Biochemist: This target has only one tyrosine, a broad aromatic ring with a polar hydroxyl, and it sits on a helix within the patch studied here. The protein is an MbcA/ParS/Xre antitoxin family protein from Alcanivorax, and the binder is a nanobody, a single antibody domain that usually reaches its target through three loops, CDR1 to CDR3. Everything said here about structure or binding is computed, not measured at the bench. Residue numbers simply count along each chain as shown.

Target sequence: MKSTDQNDSALFKHLLAKASPLFSGDEAQTKRWLLTPLDILGGQAPYERAQNEEGLKEVQDLIGRLLHGVFS
Starting nanobody: QVQLVESGGGLVQVGGSLRLSCVVSGSISDGYIMGWYRQAPGKRREMVADIFRTGSTKYAGSVKGRFTISRDNAKKTSYLQMNNVKPEDTGVYYCRLLNDNDYWGQGTQVTVSS

Modelled complex:
């Protein structure tokens, strides 16, 4: 059973690729992060928050800040 | 050891209703996403519905307004209520539990007859 095959949504695959560097390419850790409710996202998981355009921007911005060491 | 056991599949008439259940057993915490997928003969497995731990849901366009996913966290169970079924809903329905691991049930057959 493959986590990145035809069973995953395009959005999930996109976020996996974008967030993967946060965990040095570790797919399991990346998936765990995408699916874990975060206080900074109002109690929603990153993948859950990203289901609309506003949320997607918020999650992409969060990933960018974490990758570049910027915390607001 | 996590196991997903689907039930509720079977024969249903066009326009009818059927309710699928998936019970998660084993020593795993609640899944982050529980979902239902289906595979018709000769086709790829496709997403039908997902439900997040918060209760938020997503549906494939072909089932919106007809199918409803729900979950009972206390029973570690997800449900797929299938209403107004169509011949194209025929297939094997798989329960999925996604956390840092990806778990699948063995599937339950749904056959829509005219």
């Amino acid at each position: 059973m493959k986590s990145t095959d035809q069973n995953d949504s395009a959005l999930f695959k996109h976020l996996l690729a974008k967030a993967s560097p946060l965990f040095s390419g570790d797919e399991a850790q990346t998936k765990r992060w995408l699916l874990t409710p975060l206080d900074i996202l109002g109690g929603q998981a990153p993948y859950e928050r990203a289901q609309n355009e506003e949320g997607l921007k918020e999650v992409q911005d969060l990933i960018g800040r974490l990758l570049h060491g910027v915390f607001s | 050891q996590v196991q997903l056991v689907e039930s509720g599949g079977g024969l249903v008439q066009v326009g009818g209703s059927l309710r699928l259940s998936c019970v998660v057993s084993g020593s795993i915490s609640d899944g982050y996403i529980m979902g239902w997928y289906r595979q018709a003969p000769g086709k790829r497995r496709e997403m039908v519905a997902d439900i997040f731990r918060t209760g938020s849901t997503k549906y494939a366009g072909s089932v919106k307004g007809r199918f409803t996913i729900s979950r009972d966290n206390a029973k570690k169970t997800s449900y797929l209520q299938m209403n107004n079924v169509k011949p194209e809903d025929t297939g094997v329905y798989y329960c999925r539990l996604l956390n840092d691991n990806d778990y699948w049930g063995q599937g339950t057959q749904v056959t829509v007859s005219s």

Biochemist: The first mutant carries four substitutions in the binder: Tyr32 to Ala and Ile33 to Pro in CDR1, Phe52 to Leu in CDR2, and Asp102 to Gly in CDR3. How does it compare with the starting design?

Structural biologist: Predicted binding is reduced. Neither design has a dependable modelled placement on the target, so contacts can't explain the drop, and four simultaneous changes can't be separated. The starting design remains the baseline.

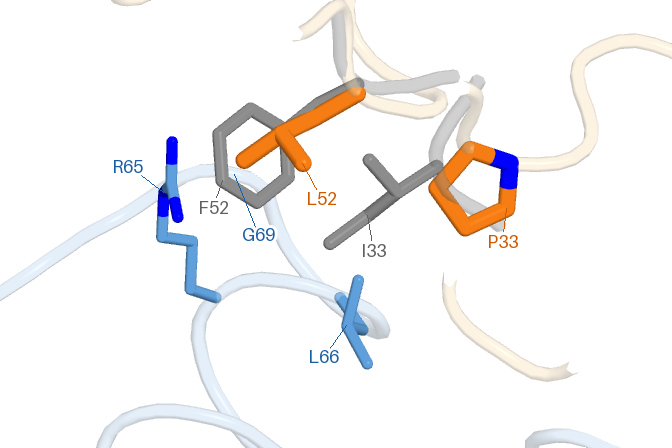
Close-up of Phe52 to Leu and Ile33 to Pro, with the old binder laid onto the new pose: old side chains gray, new ones orange, and target residues Arg65, Leu66 and Gly69 blue. Here and below, any dashes link polar atoms that lie close in one sampled model; the discussion ignores those that don't recur across predictions.

Biochemist: Next, Phe52 to Asn alone, which puts a small polar amide in CDR2 where an aromatic ring was.

Structural biologist: This substitution is predicted to destabilize the complex. Again, neither version is placed reliably enough to say what residue 52 touches, so the cause stays open. The baseline is unchanged.

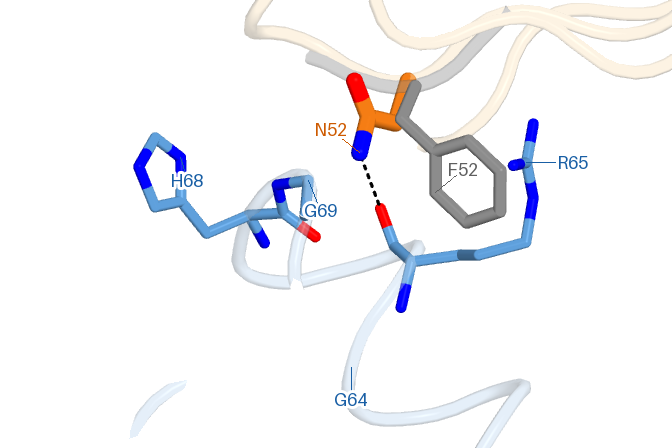
Close-up of Phe52 to Asn, with the old binder laid onto the new pose and target residues Gly64, Arg65, His68 and Gly69.

Biochemist: Then Ile33 to Leu in CDR1. The two side chains are equally greasy and equal in size; only the branching differs.

Structural biologist: Predicted affinity rises. Ile33 had no reliable contact to describe, whereas Leu33 is modelled against the target's Tyr47. A flexible hydrophobic chain plausibly suits that aromatic surface. Leu33 is carried forward in the new baseline.

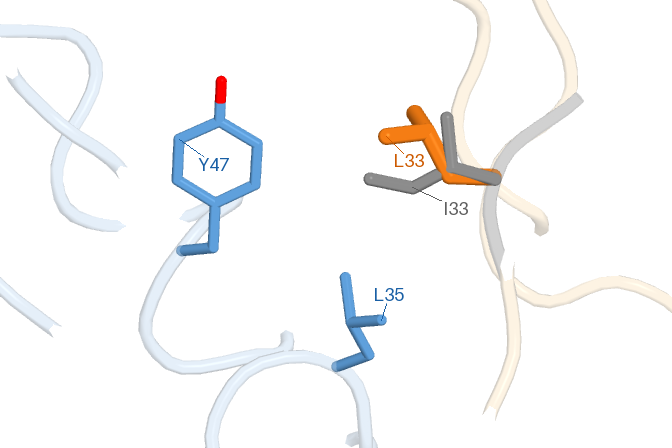
Close-up of Ile33 to Leu beside target residues Leu35 and Tyr47.

Biochemist: With Leu33 in place, consider Arg96 to Ala, at the start of CDR3. It removes a long, positively charged side chain.

Structural biologist: The mutant is expected to reduce affinity. In the baseline, Arg96 forms a salt bridge with the target's Asp8; Ala96 makes no lasting contact. The binder also shifts, and its Tyr32 no longer rests on the target's Leu35. Lys58 gains a hydrogen bond to Tyr47, and binder Asp102 moves away from the like-charged Asp8, but neither change makes up the difference. Losing the charge pairing is the likeliest reason. Arg96 stays.

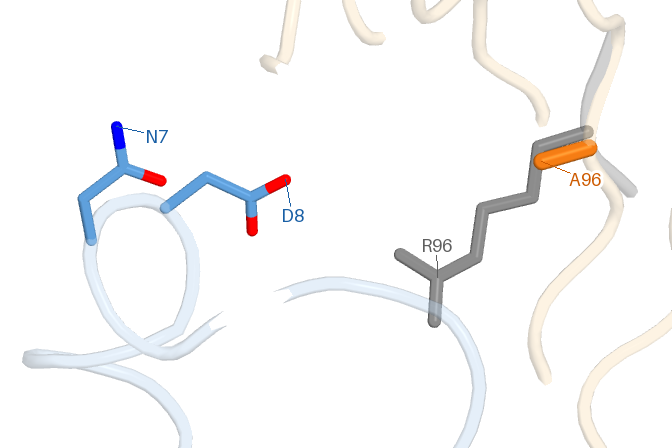
Close-up of Arg96 to Ala beside target residues Asn7 and Asp8.

Biochemist: Position 52 again, now on the Leu33 baseline: Phe52 to Leu, hydrophobic but without the ring.

Structural biologist: It is predicted to diminish binding strongly. Phe52 lies across the target's Tyr47, Glu48 and Gln51, while the Leu52 mutant has no dependable placement. The inference is that a hydrophobic side chain isn't enough here and the broad aromatic ring matters. Phe52 is kept.

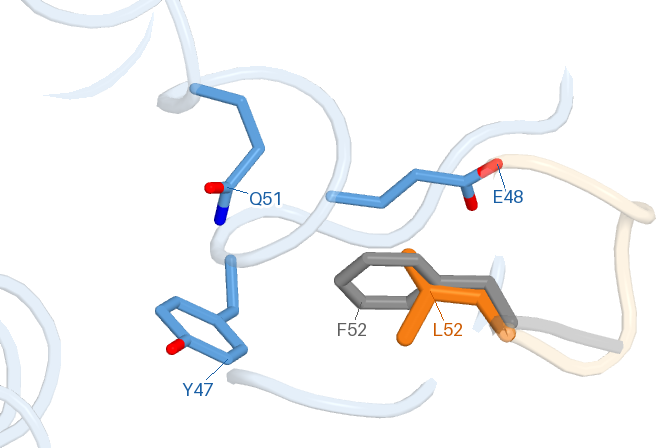
Close-up of Phe52 to Leu, with the mutant laid onto the earlier design's pose, beside target residues Tyr47, Glu48 and Gln51.

Biochemist: What about Arg96 to Gly, which leaves no side chain at all?

Structural biologist: Predicted binding is reduced, as with alanine. The salt bridge to the target's Asp8 disappears and the pose shifts. Tyr32 loses Leu35, Phe52 loses its contact with Gln51, and Asp102 is no longer near Asp8. Both neutral replacements point to the value of arginine's positive charge. The baseline stands.

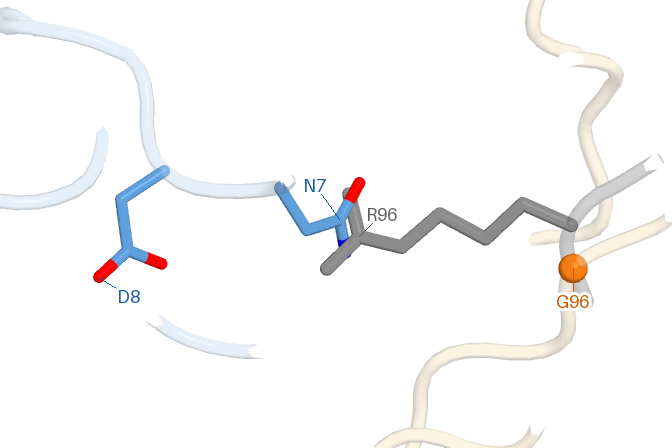
Close-up of Arg96 to Gly beside target residues Asn7 and Asp8.

Biochemist: Further along CDR3, Asp100 to Ser swaps a negative charge for a small, neutral hydroxyl.

Structural biologist: This one is predicted to stabilize the complex. Asp100 forms a salt bridge with the target's Arg32. Ser100 instead settles against Ala28, and the binder's Asp30, in CDR1, takes over the bond to Arg32. Tyr32's packing against Leu35 is lost. A small residue probably fits beside Ala28 while Arg32 keeps an acidic partner. Ser100 joins the baseline.

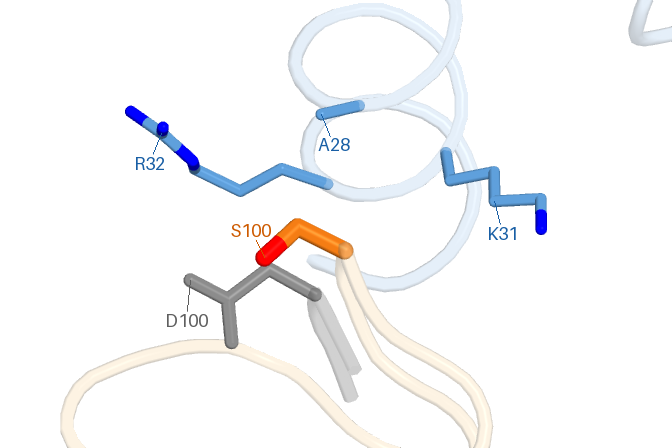
Close-up of Asp100 to Ser beside target residues Ala28, Lys31 and Arg32.

Biochemist: In CDR2, Lys58 to Arg keeps the positive charge but offers a larger, flatter head group.

Structural biologist: Predicted binding is unchanged. Lys58 hydrogen-bonds to the target's Gln51 and lies against it; Arg58 does the same and adds Tyr47 to both interactions. The extra contacts bring no predicted gain, and nothing in the model says why. Lys58 remains in the baseline.

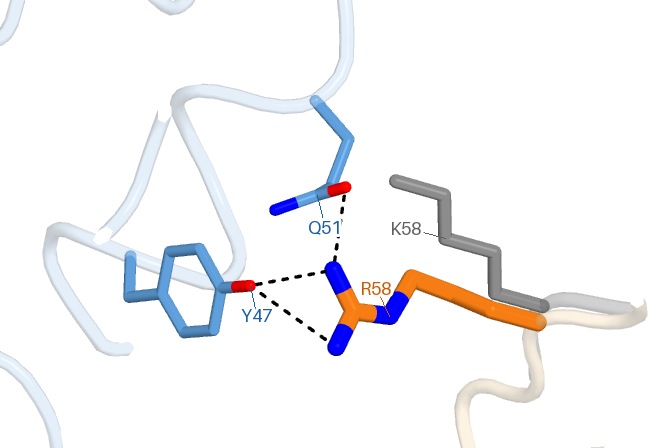
Close-up of Lys58 to Arg beside target residues Tyr47 and Gln51.

Biochemist: Tyr32 to Phe, in CDR1, removes just one hydroxyl.

Structural biologist: Predicted affinity falls. Tyr32 only grazes the target's Leu35, and Phe32 makes no lasting contact. Leu33 gains Leu35 and Ser100 gains a hydrogen bond to Arg32, but Asp30 loses its salt bridge with Arg32. That lost charge pairing may outweigh the gains. Tyr32 stays.

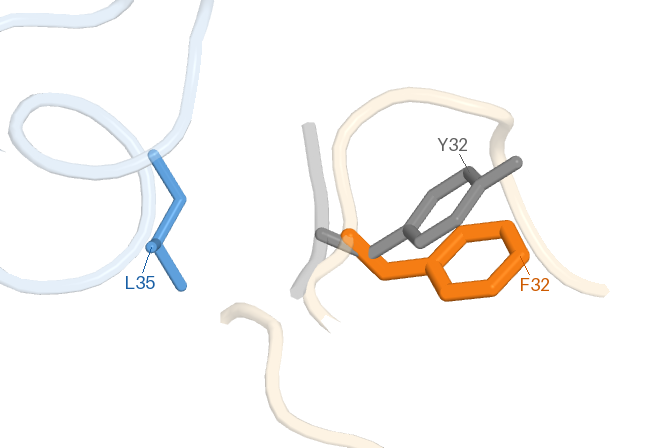
Close-up of Tyr32 to Phe beside target residue Leu35.

Biochemist: Phe52 to Ala would cut the CDR2 ring back to a methyl group.

Structural biologist: The mutant is predicted to destabilize the complex severely. Phe52's contacts with Tyr47, Glu48 and Gln51 have no reliable counterpart, because the Ala52 mutant lacks a settled pose. This fits the result with leucine: smaller side chains probably can't cover that surface. Phe52 is retained.

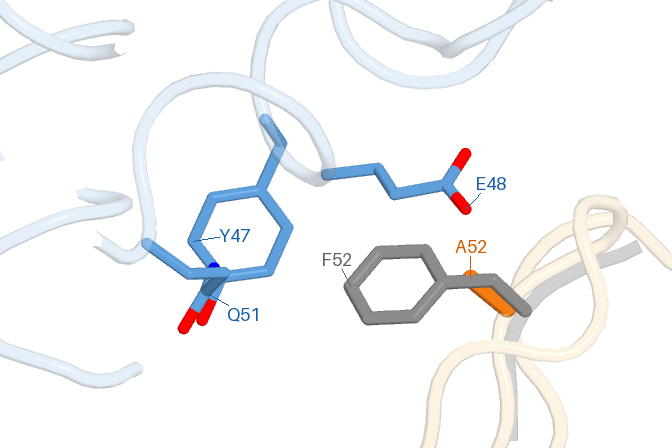
Close-up of Phe52 to Ala, with the mutant laid onto the earlier design's pose, beside target residues Tyr47, Glu48 and Gln51.

Biochemist: Now four together: Gly31 to Ser and Leu33 to Ile in CDR1, with Ser100 to Glu and Asn101 to Asp in CDR3.

Structural biologist: Together they are expected to reduce affinity. Ser31, like Gly31, only skims the target's Leu35 and Thr36. Ile33 keeps Tyr47 and adds Leu35, and Glu100 keeps Ala28 while gaining a salt bridge with Arg32. Position 101 touches nothing before or after. Against that, Asp30 loses Arg32, Tyr37 loses its hydrogen bond to the backbone of Asn7, and Leu98 loses Leu35. Those losses may explain the drop, but no single substitution can be blamed. The baseline holds.

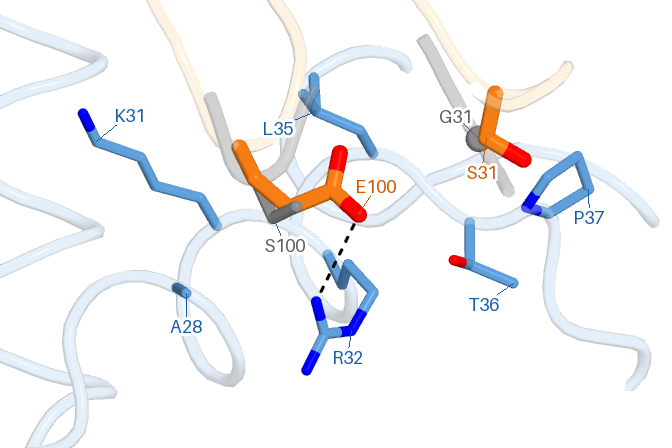
Close-up of Ser100 to Glu and Gly31 to Ser beside target residues Ala28, Lys31, Arg32, Leu35, Thr36 and Pro37.

Biochemist: Asp102 to Tyr, in CDR3, trades a small acid for a large neutral aromatic.

Structural biologist: Predicted binding is greatly reduced. Asp102 sits near the target's Asp8, a like charge that should be mildly unfavorable, so removing it might have seemed helpful. Instead, the Tyr102 mutant has no reliable placement, and the contacts don't explain why. Asp102 stays.

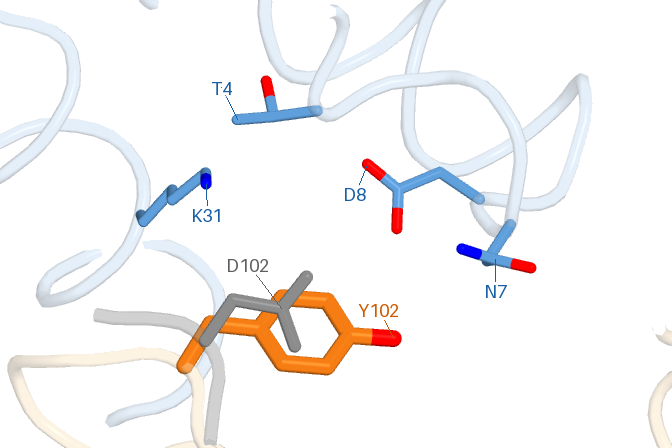
Close-up of Asp102 to Tyr, with the mutant laid onto the earlier design's pose, beside target residues Thr4, Asn7, Asp8 and Lys31.

Biochemist: Another set of four: Asp30 to Gly and Leu33 to Gly in CDR1, and Arg96 to Leu and Leu98 to Asn in CDR3.

Structural biologist: This mutant is predicted to diminish binding by a large margin. The baseline has Asp30 bridging to Arg32, Leu33 against Tyr47, Arg96 bridging to Asp8, and Leu98 against Phe12 and Leu35. The mutant has no dependable pose. Removing two charges and two hydrophobic contacts at once plausibly undermines the interface, though the shares can't be divided. Nothing is carried forward.

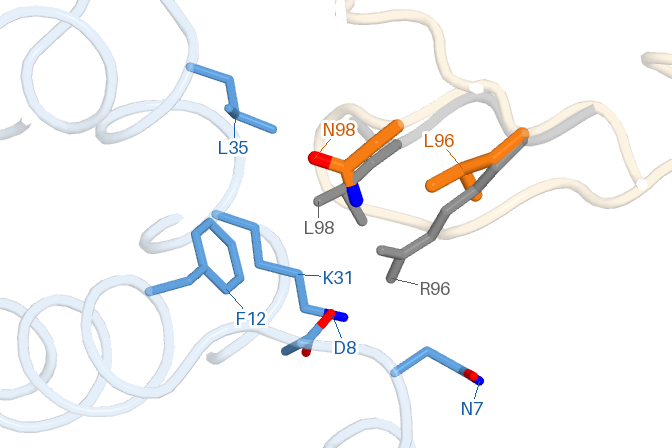
Close-up of Leu98 to Asn and Arg96 to Leu, with the mutant laid onto the earlier design's pose, beside target residues Asn7, Asp8, Phe12, Lys31 and Leu35.

Biochemist: Thr54 to Asn, in CDR2, exchanges one polar residue for a bulkier one.

Structural biologist: Predicted affinity falls sharply. Thr54 hydrogen-bonds to the target's Glu48 and rests against it, while the Asn54 mutant isn't placed reliably. Since asparagine can also hydrogen-bond, its different size and shape may be the problem. Thr54 is kept.

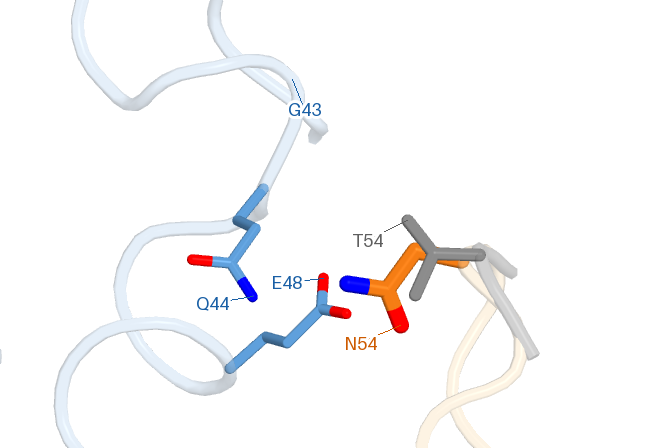
Close-up of Thr54 to Asn, with the mutant laid onto the earlier design's pose, beside target residues Gly43, Gln44 and Glu48.

Biochemist: Asp30 to Met, in CDR1, replaces a charge with a long hydrophobic chain.

Structural biologist: The substitution is predicted to destabilize the complex. Asp30 forms a salt bridge with the target's Arg32, and Met30 makes only slight contact there. An uncharged side chain can't replace that pairing, which probably accounts for the loss. Asp30 remains.

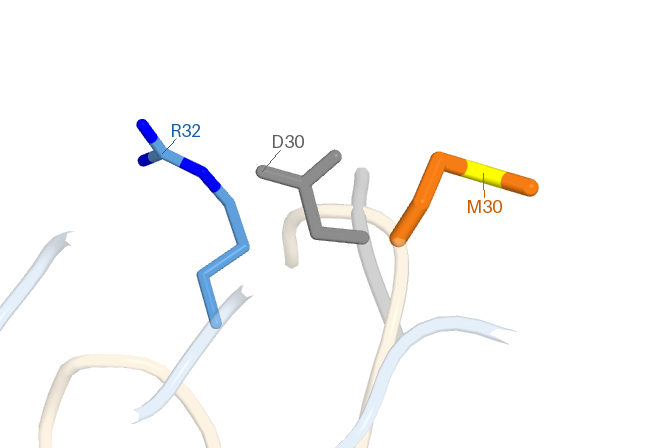
Close-up of Asp30 to Met beside target residue Arg32.

Biochemist: Next door, Gly31 to Glu adds a long acidic side chain where there was none.

Structural biologist: It is predicted to boost binding. Gly31 only skims Leu35 and Thr36; Glu31 lies against Thr36 and Pro37, and Ser100 gains a hydrogen bond to Arg32. The added reach probably helps by covering more of the target's loop. Glu31 enters the baseline.

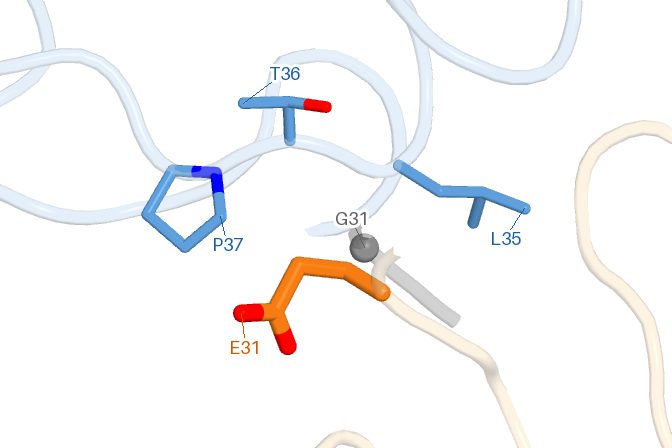
Close-up of Gly31 to Glu beside target residues Leu35, Thr36 and Pro37.

Biochemist: And Glu31 to Pro, a compact, rigid residue at that same position?

Structural biologist: Predicted binding is reduced by a wide margin. Glu31's contacts with Thr36 and Pro37 have no dependable replacement, as the Pro31 mutant lacks a settled pose. Proline's rigidity may disturb the CDR1 loop. Glu31 stays.

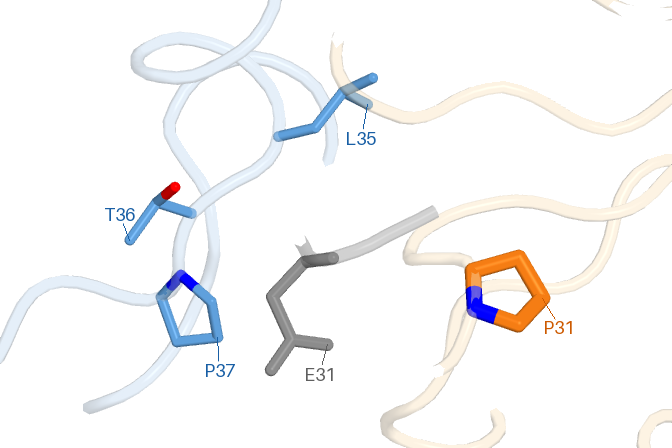
Close-up of Glu31 to Pro, with the mutant laid onto the earlier design's pose, beside target residues Leu35, Thr36 and Pro37.

Biochemist: Asn99 to His, in CDR3, brings in a larger, aromatic ring.

Structural biologist: Predicted affinity falls. Asn99 brushes Lys31 and Leu35, and His99 merely adds a light touch on Arg32. Meanwhile Asp30 loses its salt bridge and packing with Arg32, and Ser100 loses its packing there. The bulkier ring may disturb these neighbors. Asn99 is retained.

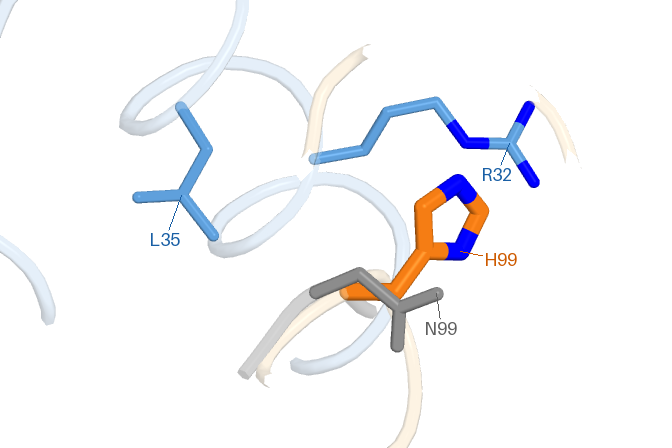
Close-up of Asn99 to His beside target residues Arg32 and Leu35.

Biochemist: Consider that histidine in company: Ser56 to Thr and Lys58 to Arg in CDR2, with Asn99 to His and Asn101 to Asp in CDR3.

Structural biologist: The combination is predicted to stabilize the complex. Thr56 keeps Ser56's hydrogen bond and packing with Glu48. Lys58 makes only slight contact with Gln51 in this baseline, whereas Arg58 hydrogen-bonds to both Tyr47 and Gln51 and packs on them. His99 now rests on Arg32; residue 101 touches nothing either way. Asp30 gives up Arg32, but Glu31 forms a salt bridge with it and Ser29 a hydrogen bond. Glu31 also trades Pro37 for Leu35. The stronger CDR2 contacts and the replacement salt bridge may both contribute, but the gain belongs to the set. All four substitutions are carried forward.

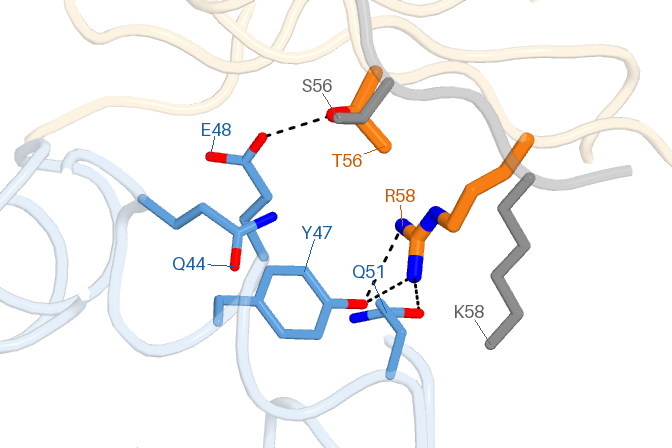
Close-up of Lys58 to Arg and Ser56 to Thr beside target residues Gln44, Tyr47, Glu48 and Gln51.

Biochemist: Which design stands as the overall best, and how far is it from the start?

Structural biologist: It is this latest mutant, with Glu31, Leu33, Thr56, Arg58, His99, Ser100 and Asp101. Its predicted binding is far better than the starting design's, and its modelled interface is well defined.

Best design: QVQLVESGGGLVQVGGSLRLSCVVSGSISDEYLMGWYRQAPGKRREMVADIFRTGTTRYAGSVKGRFTISRDNAKKTSYLQMNNVKPEDTGVYYCRLLHSDDYWGQGTQVTVSS

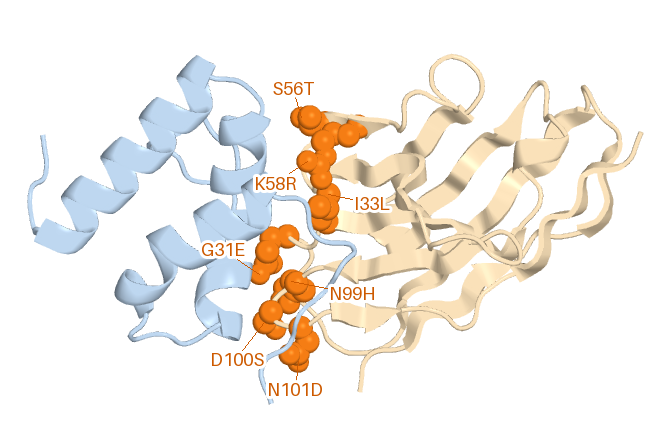
The whole final complex, with the target pale blue, the binder pale orange, and the side chains that differ from the start shown as orange spheres.

Biochemist: What, then, does this target want from a binder?

Structural biologist: The predictions favor an aromatic Phe52 over the target's Tyr47 and Glu48, with Leu33 also against Tyr47. Smaller or polar replacements at 52 all fare worse. Thr54 and Thr56 suit Glu48, and asparagine at 54 is best avoided. Arg58 reaches Tyr47 and Gln51, but alone, on an earlier baseline, it brings no gain.

Biochemist: And the charged positions?

Structural biologist: Keep Arg96 positive to meet Asp8; alanine and glycine both cost predicted affinity. Give Arg32 an acidic partner from CDR1: Asp30 in earlier baselines, Glu31 in the final one. Glu31 is favored over glycine, and proline there is strongly disfavored. Ser100 is favored over aspartate beside Ala28, while Leu98 supplies a hydrophobic contact to Phe12 and Leu35, though it was changed only within a group.

Biochemist: Where should a designer be most careful?

Structural biologist: With Tyr32 and Asp102, whose contacts look weak or even unfavorable, yet Tyr32 to Phe and Asp102 to Tyr both reduce predicted binding. His99 is disfavored alone but accepted within the final set, so its value depends on its neighbors. The role of Asp101 remains unresolved.